Designing a minibinder for a pentapeptide repeat protein

The target, a pentapeptide repeat-containing protein from Bacillales: MEDAVFDGANLNEAIFDKSDLRGASFKECTLDNAKIWMCNVSGISFDNLTLKGAKFDYSDLKDASFRNAFLINVSFKSELKKVIFDGATMEKVTYAILKGNKANLDHVKVI

The starting 84-residue binder: DNLDIAYAFMLRLEDKKGPFAILLMLLKDGKIVVYVKTSSSEALKEVKSEEEVLELAKNNGVELSEDELKKIREAYKKFVEYAQ

Predicted complex (target, then binder):
């Protein structure tokens, strides 16, 4: 069951707290400085989004996708082994942090 | 619609009637909006009390467990406090 309630929304600085967000769609939303805190976002697509300052901490990100996303100053204090970053763009510091957290970054662009 | 969200809480469960979702949103203007979705029903409505959240769920065929009710009431109280 897919829920498009967030599509096109302004989620800048929004707080998602202890929520099960599986099946939600985030197409064309803004998420700058948003906080995804203790949430289940497994399997969710954040593809093609700009995510400046967003935080995905203590959250279930298994099979979540950030394909072609723009990731500036983003926090991922979560397990990243099964997260998809193919085509994402990120700065060198973010790359180093995610690589140290065992993310698969084989197909990313570092700026 | 372009929702301007400050705070959100979402339950997504699978029960004997199938999957359902309840999303409580505090908008930046202080309004509280609730979204309910089931396999056969979908509603989005501004609410002015905890009771209206529960009425919206019931009107859309959602039966909430005691644990789910507790979580919804706690989230609603947090939204009211956050909006202060």
């Amino acid at each position: 069951m897919e829920d498009a309630v967030f599509d096109g929304a302004n989620l800048n600085e929004a707080i998602f707290d202890k929520s099960d967000l599986r099946g939600a769609s985030f197409k064309e939303c803004t998420l700058d400085n948003a906080k995804i805190w203790m949430c289940n976002v497994s399997g969710i697509s954040f593809d093609n989004l700009t995510l400046k300052g967003a935080k995905f901490d203590y959250s279930d990100l298994k099979d979540a996708s950030f394909r072609n996303a723009f990731l500036i100053n983003v926090s991922f204090k979560s397990e990243l082994k099964k997260v998809i970053f193919d085509g994402a763009t990120m700065e060198k510091v973010t790359y180093a942090i995610l690589k140290g957290n065992k993310a698969n970054l084989d197909h990313v662009k570092v700026i | 619609d372009n929702l301007d969200i400050a705070y959100a809480f979402m339950l997504r469960l699978e029960d004997k009637k199938g999957p359902f979702a309840i999303l409580l949103m505090l908008l930046k203007d202080g309004k509280i909006v609730v979204y309910v979705k089931t396999s056969s029903s979908e509603a989005l409505k501004e609410v002015k009390s905890e009771e209206e959240v529960l009425e919206l769920a019931k009107n859309n065929g959602v039966e909430l467990s005691e644990d789910e009710l507790k979580k919804i009431r706690e989230a609603y109280k947090k939204f009211v406090e956050y909006a202060q």

The site spans most of the target's first 24 residues: a short strand, I15 to D17, and the flanking loops, which mix hydrophobic and charged side chains. Every structure and outcome here comes from computer prediction, with nothing measured. Each design makes replacements in the best binder so far, called the parent.

1. What does M10K do in the binder's first strand? The design ranks far lower and has no reliable placement on the target. The parent's methionine rests against target L21 while its backbone bonds to target S19 and D20. With no dependable model of the lysine, the cause stays unclear.

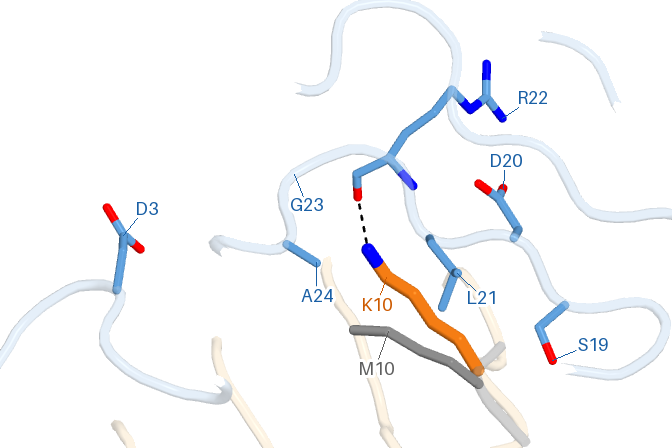
M10K near target D3, D20 and L21, with the old side chain gray, the new one orange and target residues blue. The close-ups each come from a single predicted structure, whose polar contacts are dashed; the text counts only contacts that most of the models share.

2. How does Y7H+R12Y fare in the same strand? It ranks lower. Histidine keeps contact with target I15 but drops the hydrogen bond to target D17. Tyrosine still lies against target D20 and R22, but lacks arginine's salt bridge to target D3. Binder K37 and K78 also lose salt bridges, so weaker charge pairing may be responsible.

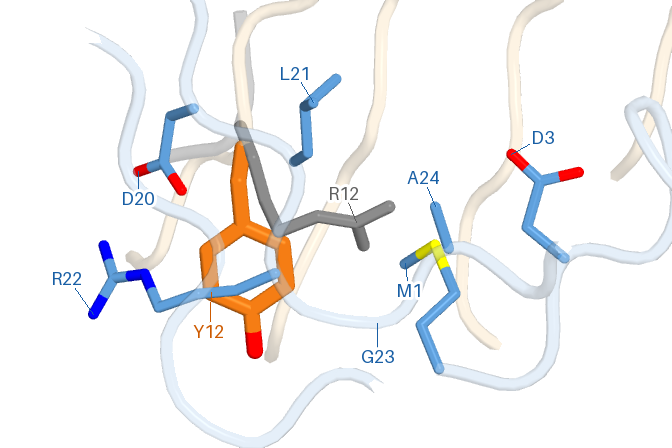
R12Y with target D3, D20 and R22.

3. What about L3F+Y7H+A21V+Y82H? This design ranks far lower, and its docking is uncertain. In the parent, both tyrosines lean on target I15, L3 bonds to target N10 through the backbone, and A21 grazes target M1 and D3. Polar histidines may cover I15 poorly, though no replacement is isolated.

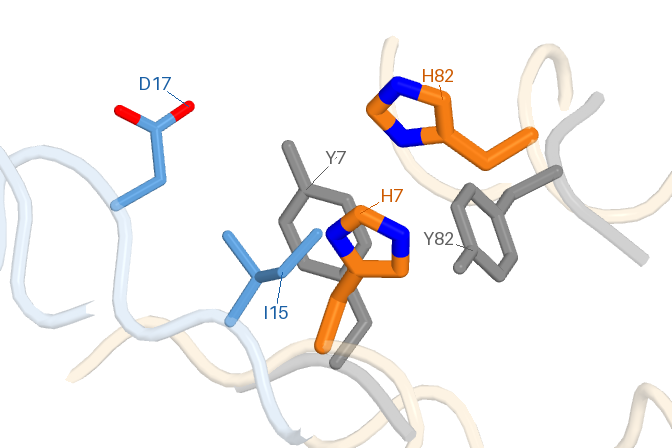
Y7H and Y82H beside target I15 and D17.

4. Does F9Y, which adds a hydroxyl, change anything? The rank is about the same, so the parent stays. Phenylalanine only brushes target D17, K18 and S19, whereas tyrosine settles against K18, apparently to little effect.

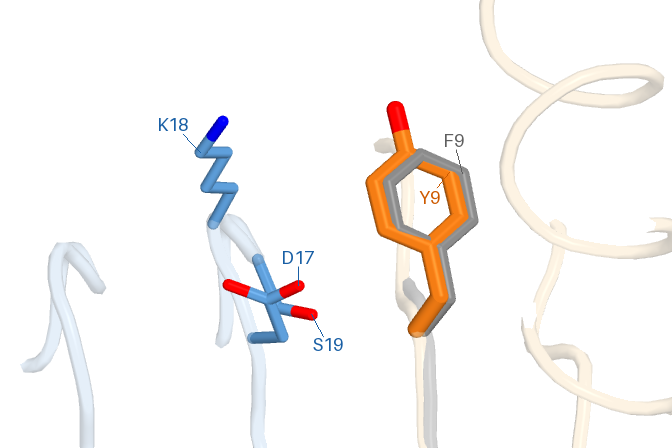
F9Y beside target D17, K18 and S19.

5. Where does I5F+A6E+F20S+L23A land? Far lower, with no trustworthy complex. The parent's I5 and L23 cover target V5, F6 and L11 between them, A6 pairs with the backbone of target I15, and F20 grazes target M1. Reshaping the cover on this hydrophobic patch while adding a charge nearby plausibly spoils the fit.

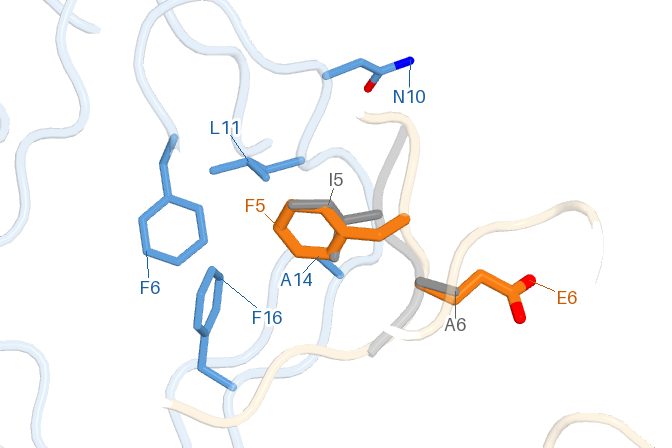
I5F and A6E near target F6, L11 and F16.

6. What comes of Y35E in the third strand? It ranks lower. Tyrosine lies across target D3 and V5 and hydrogen-bonds to D3; glutamate makes no lasting contact, perhaps because D3 repels it. Backbone bonds from binder L3 and I5 to target N10 disappear too.

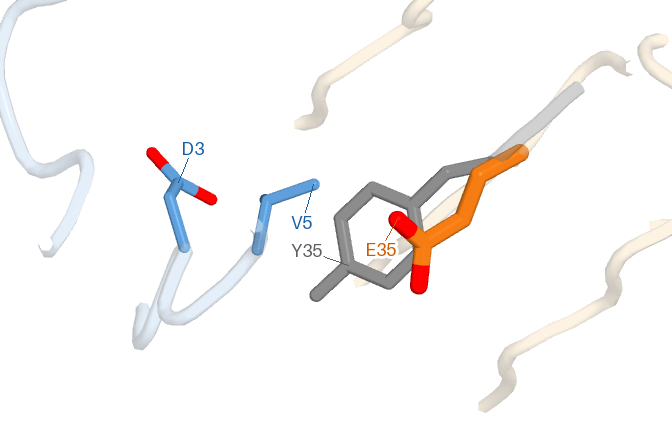
Y35E with target D3 and V5.

7. How does Y7M compare? It ranks higher and becomes the parent. Methionine retains the contact with target I15 and gives up the hydrogen bond to target D17, and binder A8 loses its backbone bond to D17 as well. A flexible hydrophobic chain may suit I15, but the contacts alone do not explain the gain.

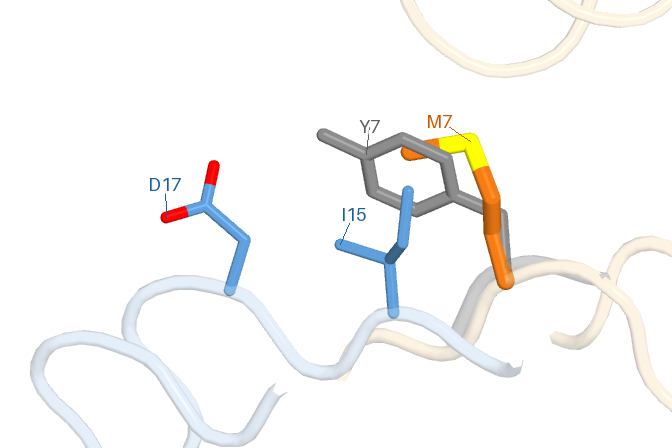
Y7M beside target I15 and D17.

8. What happens next door with A8P? The design ranks far lower. Proline keeps alanine's contact with target F16 and adds target F6, but the backbone bond to target I15 vanishes. Proline has no amide hydrogen to donate, which likely disrupts strand pairing. Binder K37 also loses its bonds to target E2 and D3.

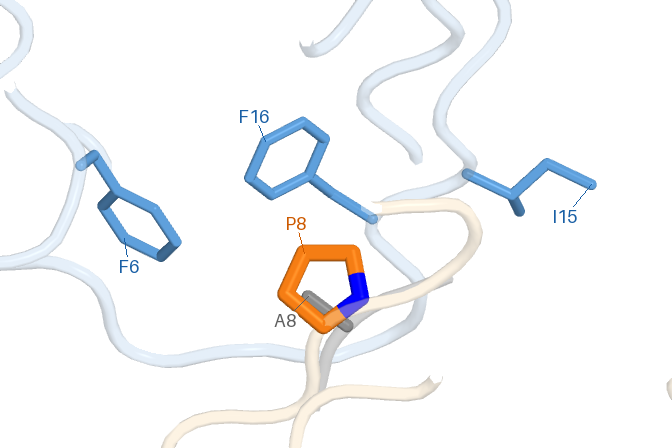
A8P among target F6, I15 and F16.

9. What does F9Y+M10K+L23V+K70A bring? A higher rank, and all four replacements carry forward. K10 keeps methionine's contacts, adds a salt bridge to target D3 and hydrogen-bonds to the backbone of target R22, while binder R12 and K37 give up their bridges to D3. Y9 extends from target K18 to S19, V23 still covers target V5 and F6, and binder A8 and M25 now reach F6. Position 70 makes no lasting contact either way. M10K alone ranks far lower on the starting binder, so its value seems to depend on its surroundings, and no single replacement earns the credit.

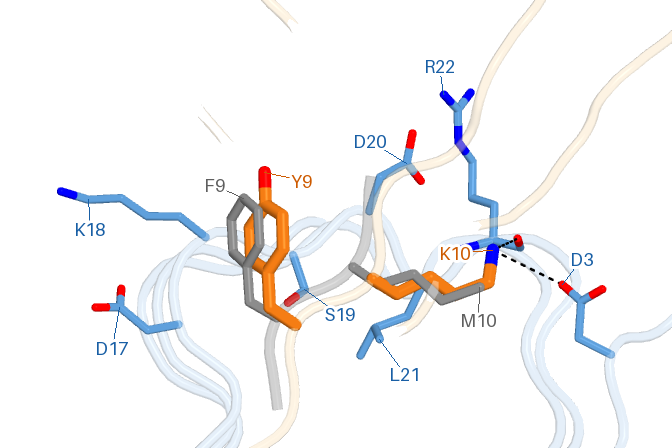
M10K and F9Y with target D3, K18, S19 and D20.

10. How does L3R+K10Y+V23I+Y35W perform? It ranks far lower. Y10 trades lysine's salt bridge with target D3 for a hydrogen bond and loses the bond to target R22, while W35 keeps target V5 but leaves D3. I23 preserves valine's contacts, and R3 adds a bond to the backbone of target V5. Poorer pairing with the acidic D3 is a possible cause.

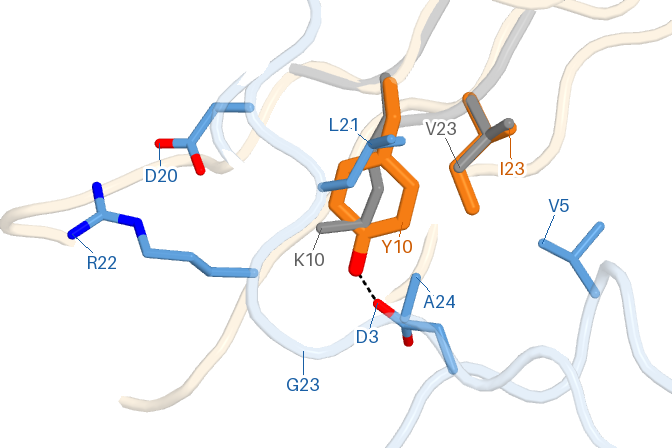
K10Y and V23I near target D3, V5 and D20.

11. And L3H+A8Q+R12I+A21V? The design ranks far lower, without a dependable binding position. The parent's A8 nestles against target F6 and F16, where a longer, polar glutamine may not fit. R12's contacts with target D20 and R22 are also at stake, as are L3's backbone bond and A21's glancing touch, so blame cannot be assigned.

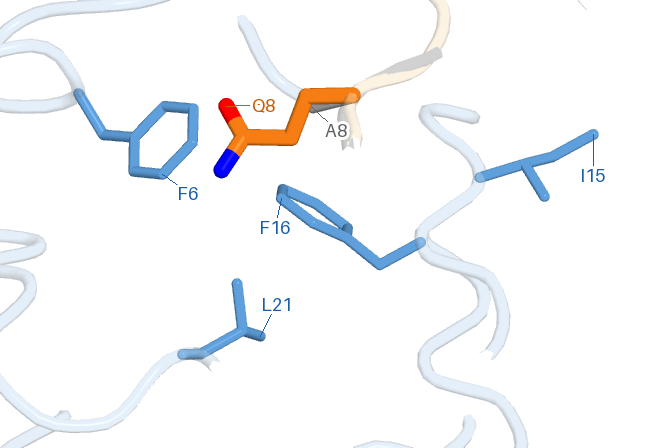
A8Q, laid onto the parent's pose, with target F6, I15 and F16.

12. What is the effect of D4S+I5R+M7F+L44Y? It ranks far lower, and where it sits is unresolved. In the parent, D4 hydrogen-bonds to target N10, I5 rests on target F6 and L11, M7 meets target I15, and L44 skims target V5. Charged arginine on a hydrophobic patch is one suspect among these replacements.

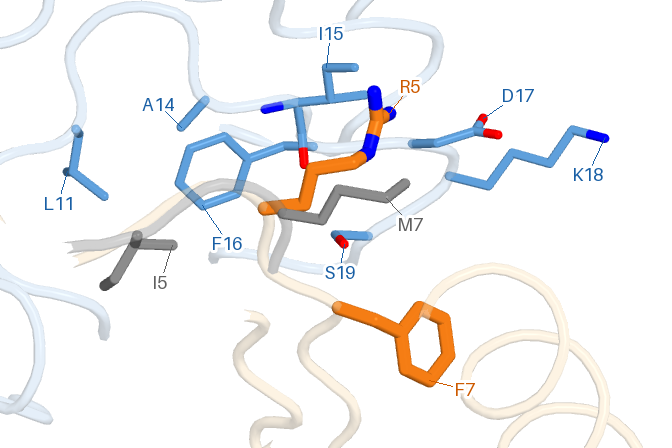
I5R and M7F, overlaid on the parent's pose, near target L11, I15 and F16.

13. What follows from L3I+I5N in the opening loop? Its rank is far lower, with no convincing docked structure. Both original residues make backbone bonds to target N10, but I5 also covers target F6 and L11. Losing that hydrophobic cover to asparagine seems the likelier cause, though L3I may contribute.

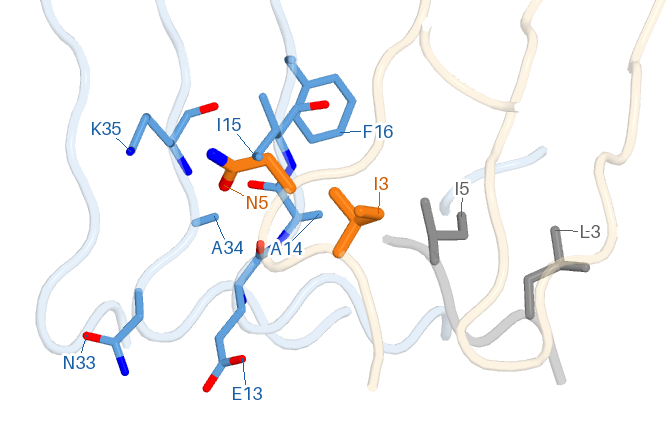
I5N and L3I, placed on the parent's pose, with target E13, A14, I15 and F16.

14. Does P19K+V33L, in the second and third strands, matter? It ranks higher and is the new parent. Neither original residue holds a lasting contact in the outgoing parent; K19 merely grazes target M1, and L33 makes none. Binder K10 loses touch with target A24. The contacts leave the gain unexplained, though removing a strand proline could help the binder's own fold.

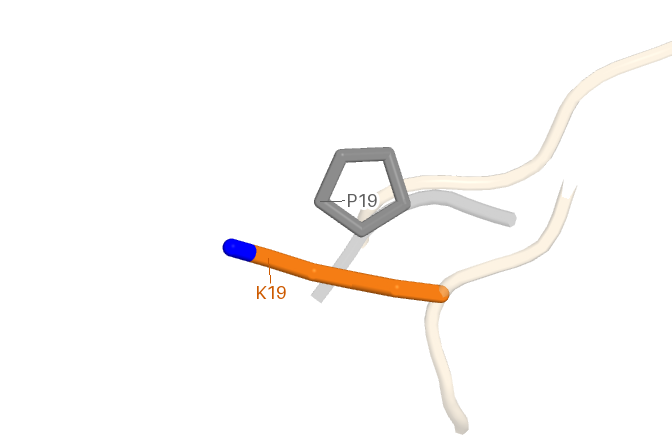
P19K, with no target residue near enough to draw.

15. What does E14D+Y82F do? Its rank is essentially unchanged, and the parent is kept. The shorter aspartate loses glutamate's hydrogen bond to the backbone of target M1, while phenylalanine meets target I15 as tyrosine does. That bond and the hydroxyl both appear dispensable, unless their effects cancel.

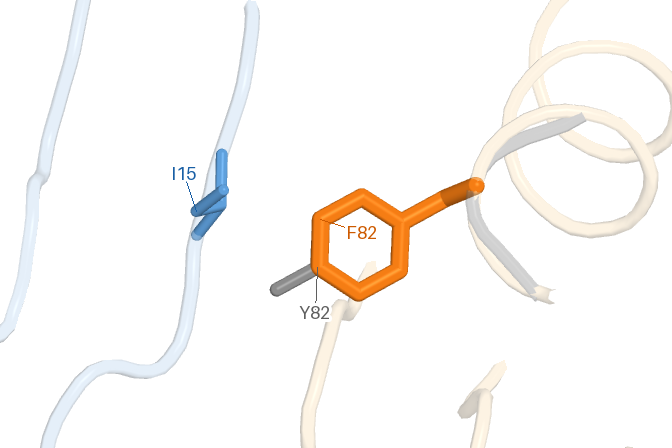
Y82F beside target I15.

16. How does M7I+R12T turn out? The design ranks far lower. Isoleucine still touches target I15. Threonine hydrogen-bonds to the backbones of target D20 and R22 but lacks arginine's salt bridge to D20, and binder K78 loses its bridge to target D17. Lost charge pairing may explain the drop, though isoleucine's branched shape could also matter.

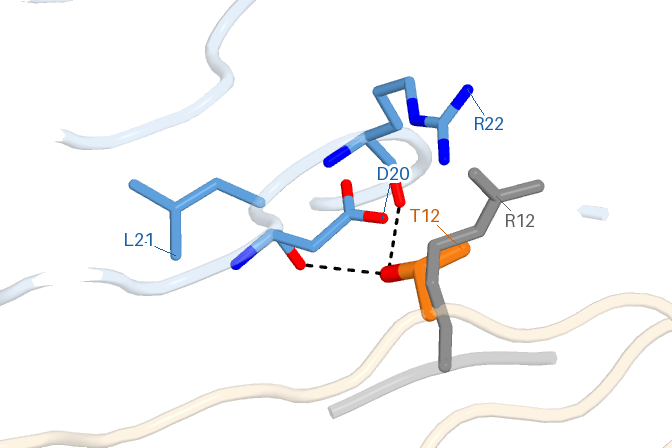
R12T with target D20, L21 and R22.

The best overall is design 14, which carries Y7M+F9Y+M10K+P19K+L23V+V33L+K70A. It ranks far higher than the start, and its interface is predicted with confidence.

Its sequence: DNLDIAMAYKLRLEDKKGKFAIVLMLLKDGKILVYVKTSSSEALKEVKSEEEVLELAKNNGVELSEDELAKIREAYKKFVEYAQ

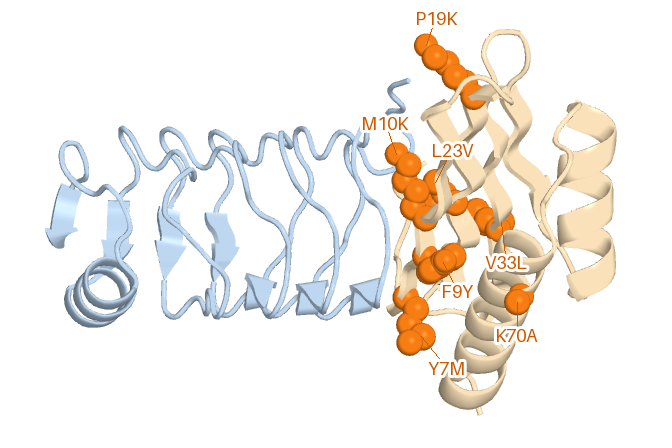
The final complex, with the target pale blue, the binder pale orange and side chains that differ from the start as orange spheres.

What does this target want? The predictions favor a binder whose opening loop and first strand pair backbone to backbone with target N10, I15, S19 and D20. On that frame, they favor hydrophobic cover: I5, a small A8, V23 and M25 over the patch formed by target V5, F6, L11 and F16, and M7 plus an aromatic residue at 82 against target I15.

The target's acids are best met, in these models, by binder K10 at D3, R12 at D20 and K78 at D17, with binder Y35 lying across target D3 and V5. The lysine at 10 is favored only in the company of other replacements.

The predictions disfavor proline at binder position 8 and glutamate at 35. Less certainly, since these replacements always come with others, they disfavor giving up I5 or R12. Extra contacts alone do not ensure a higher rank.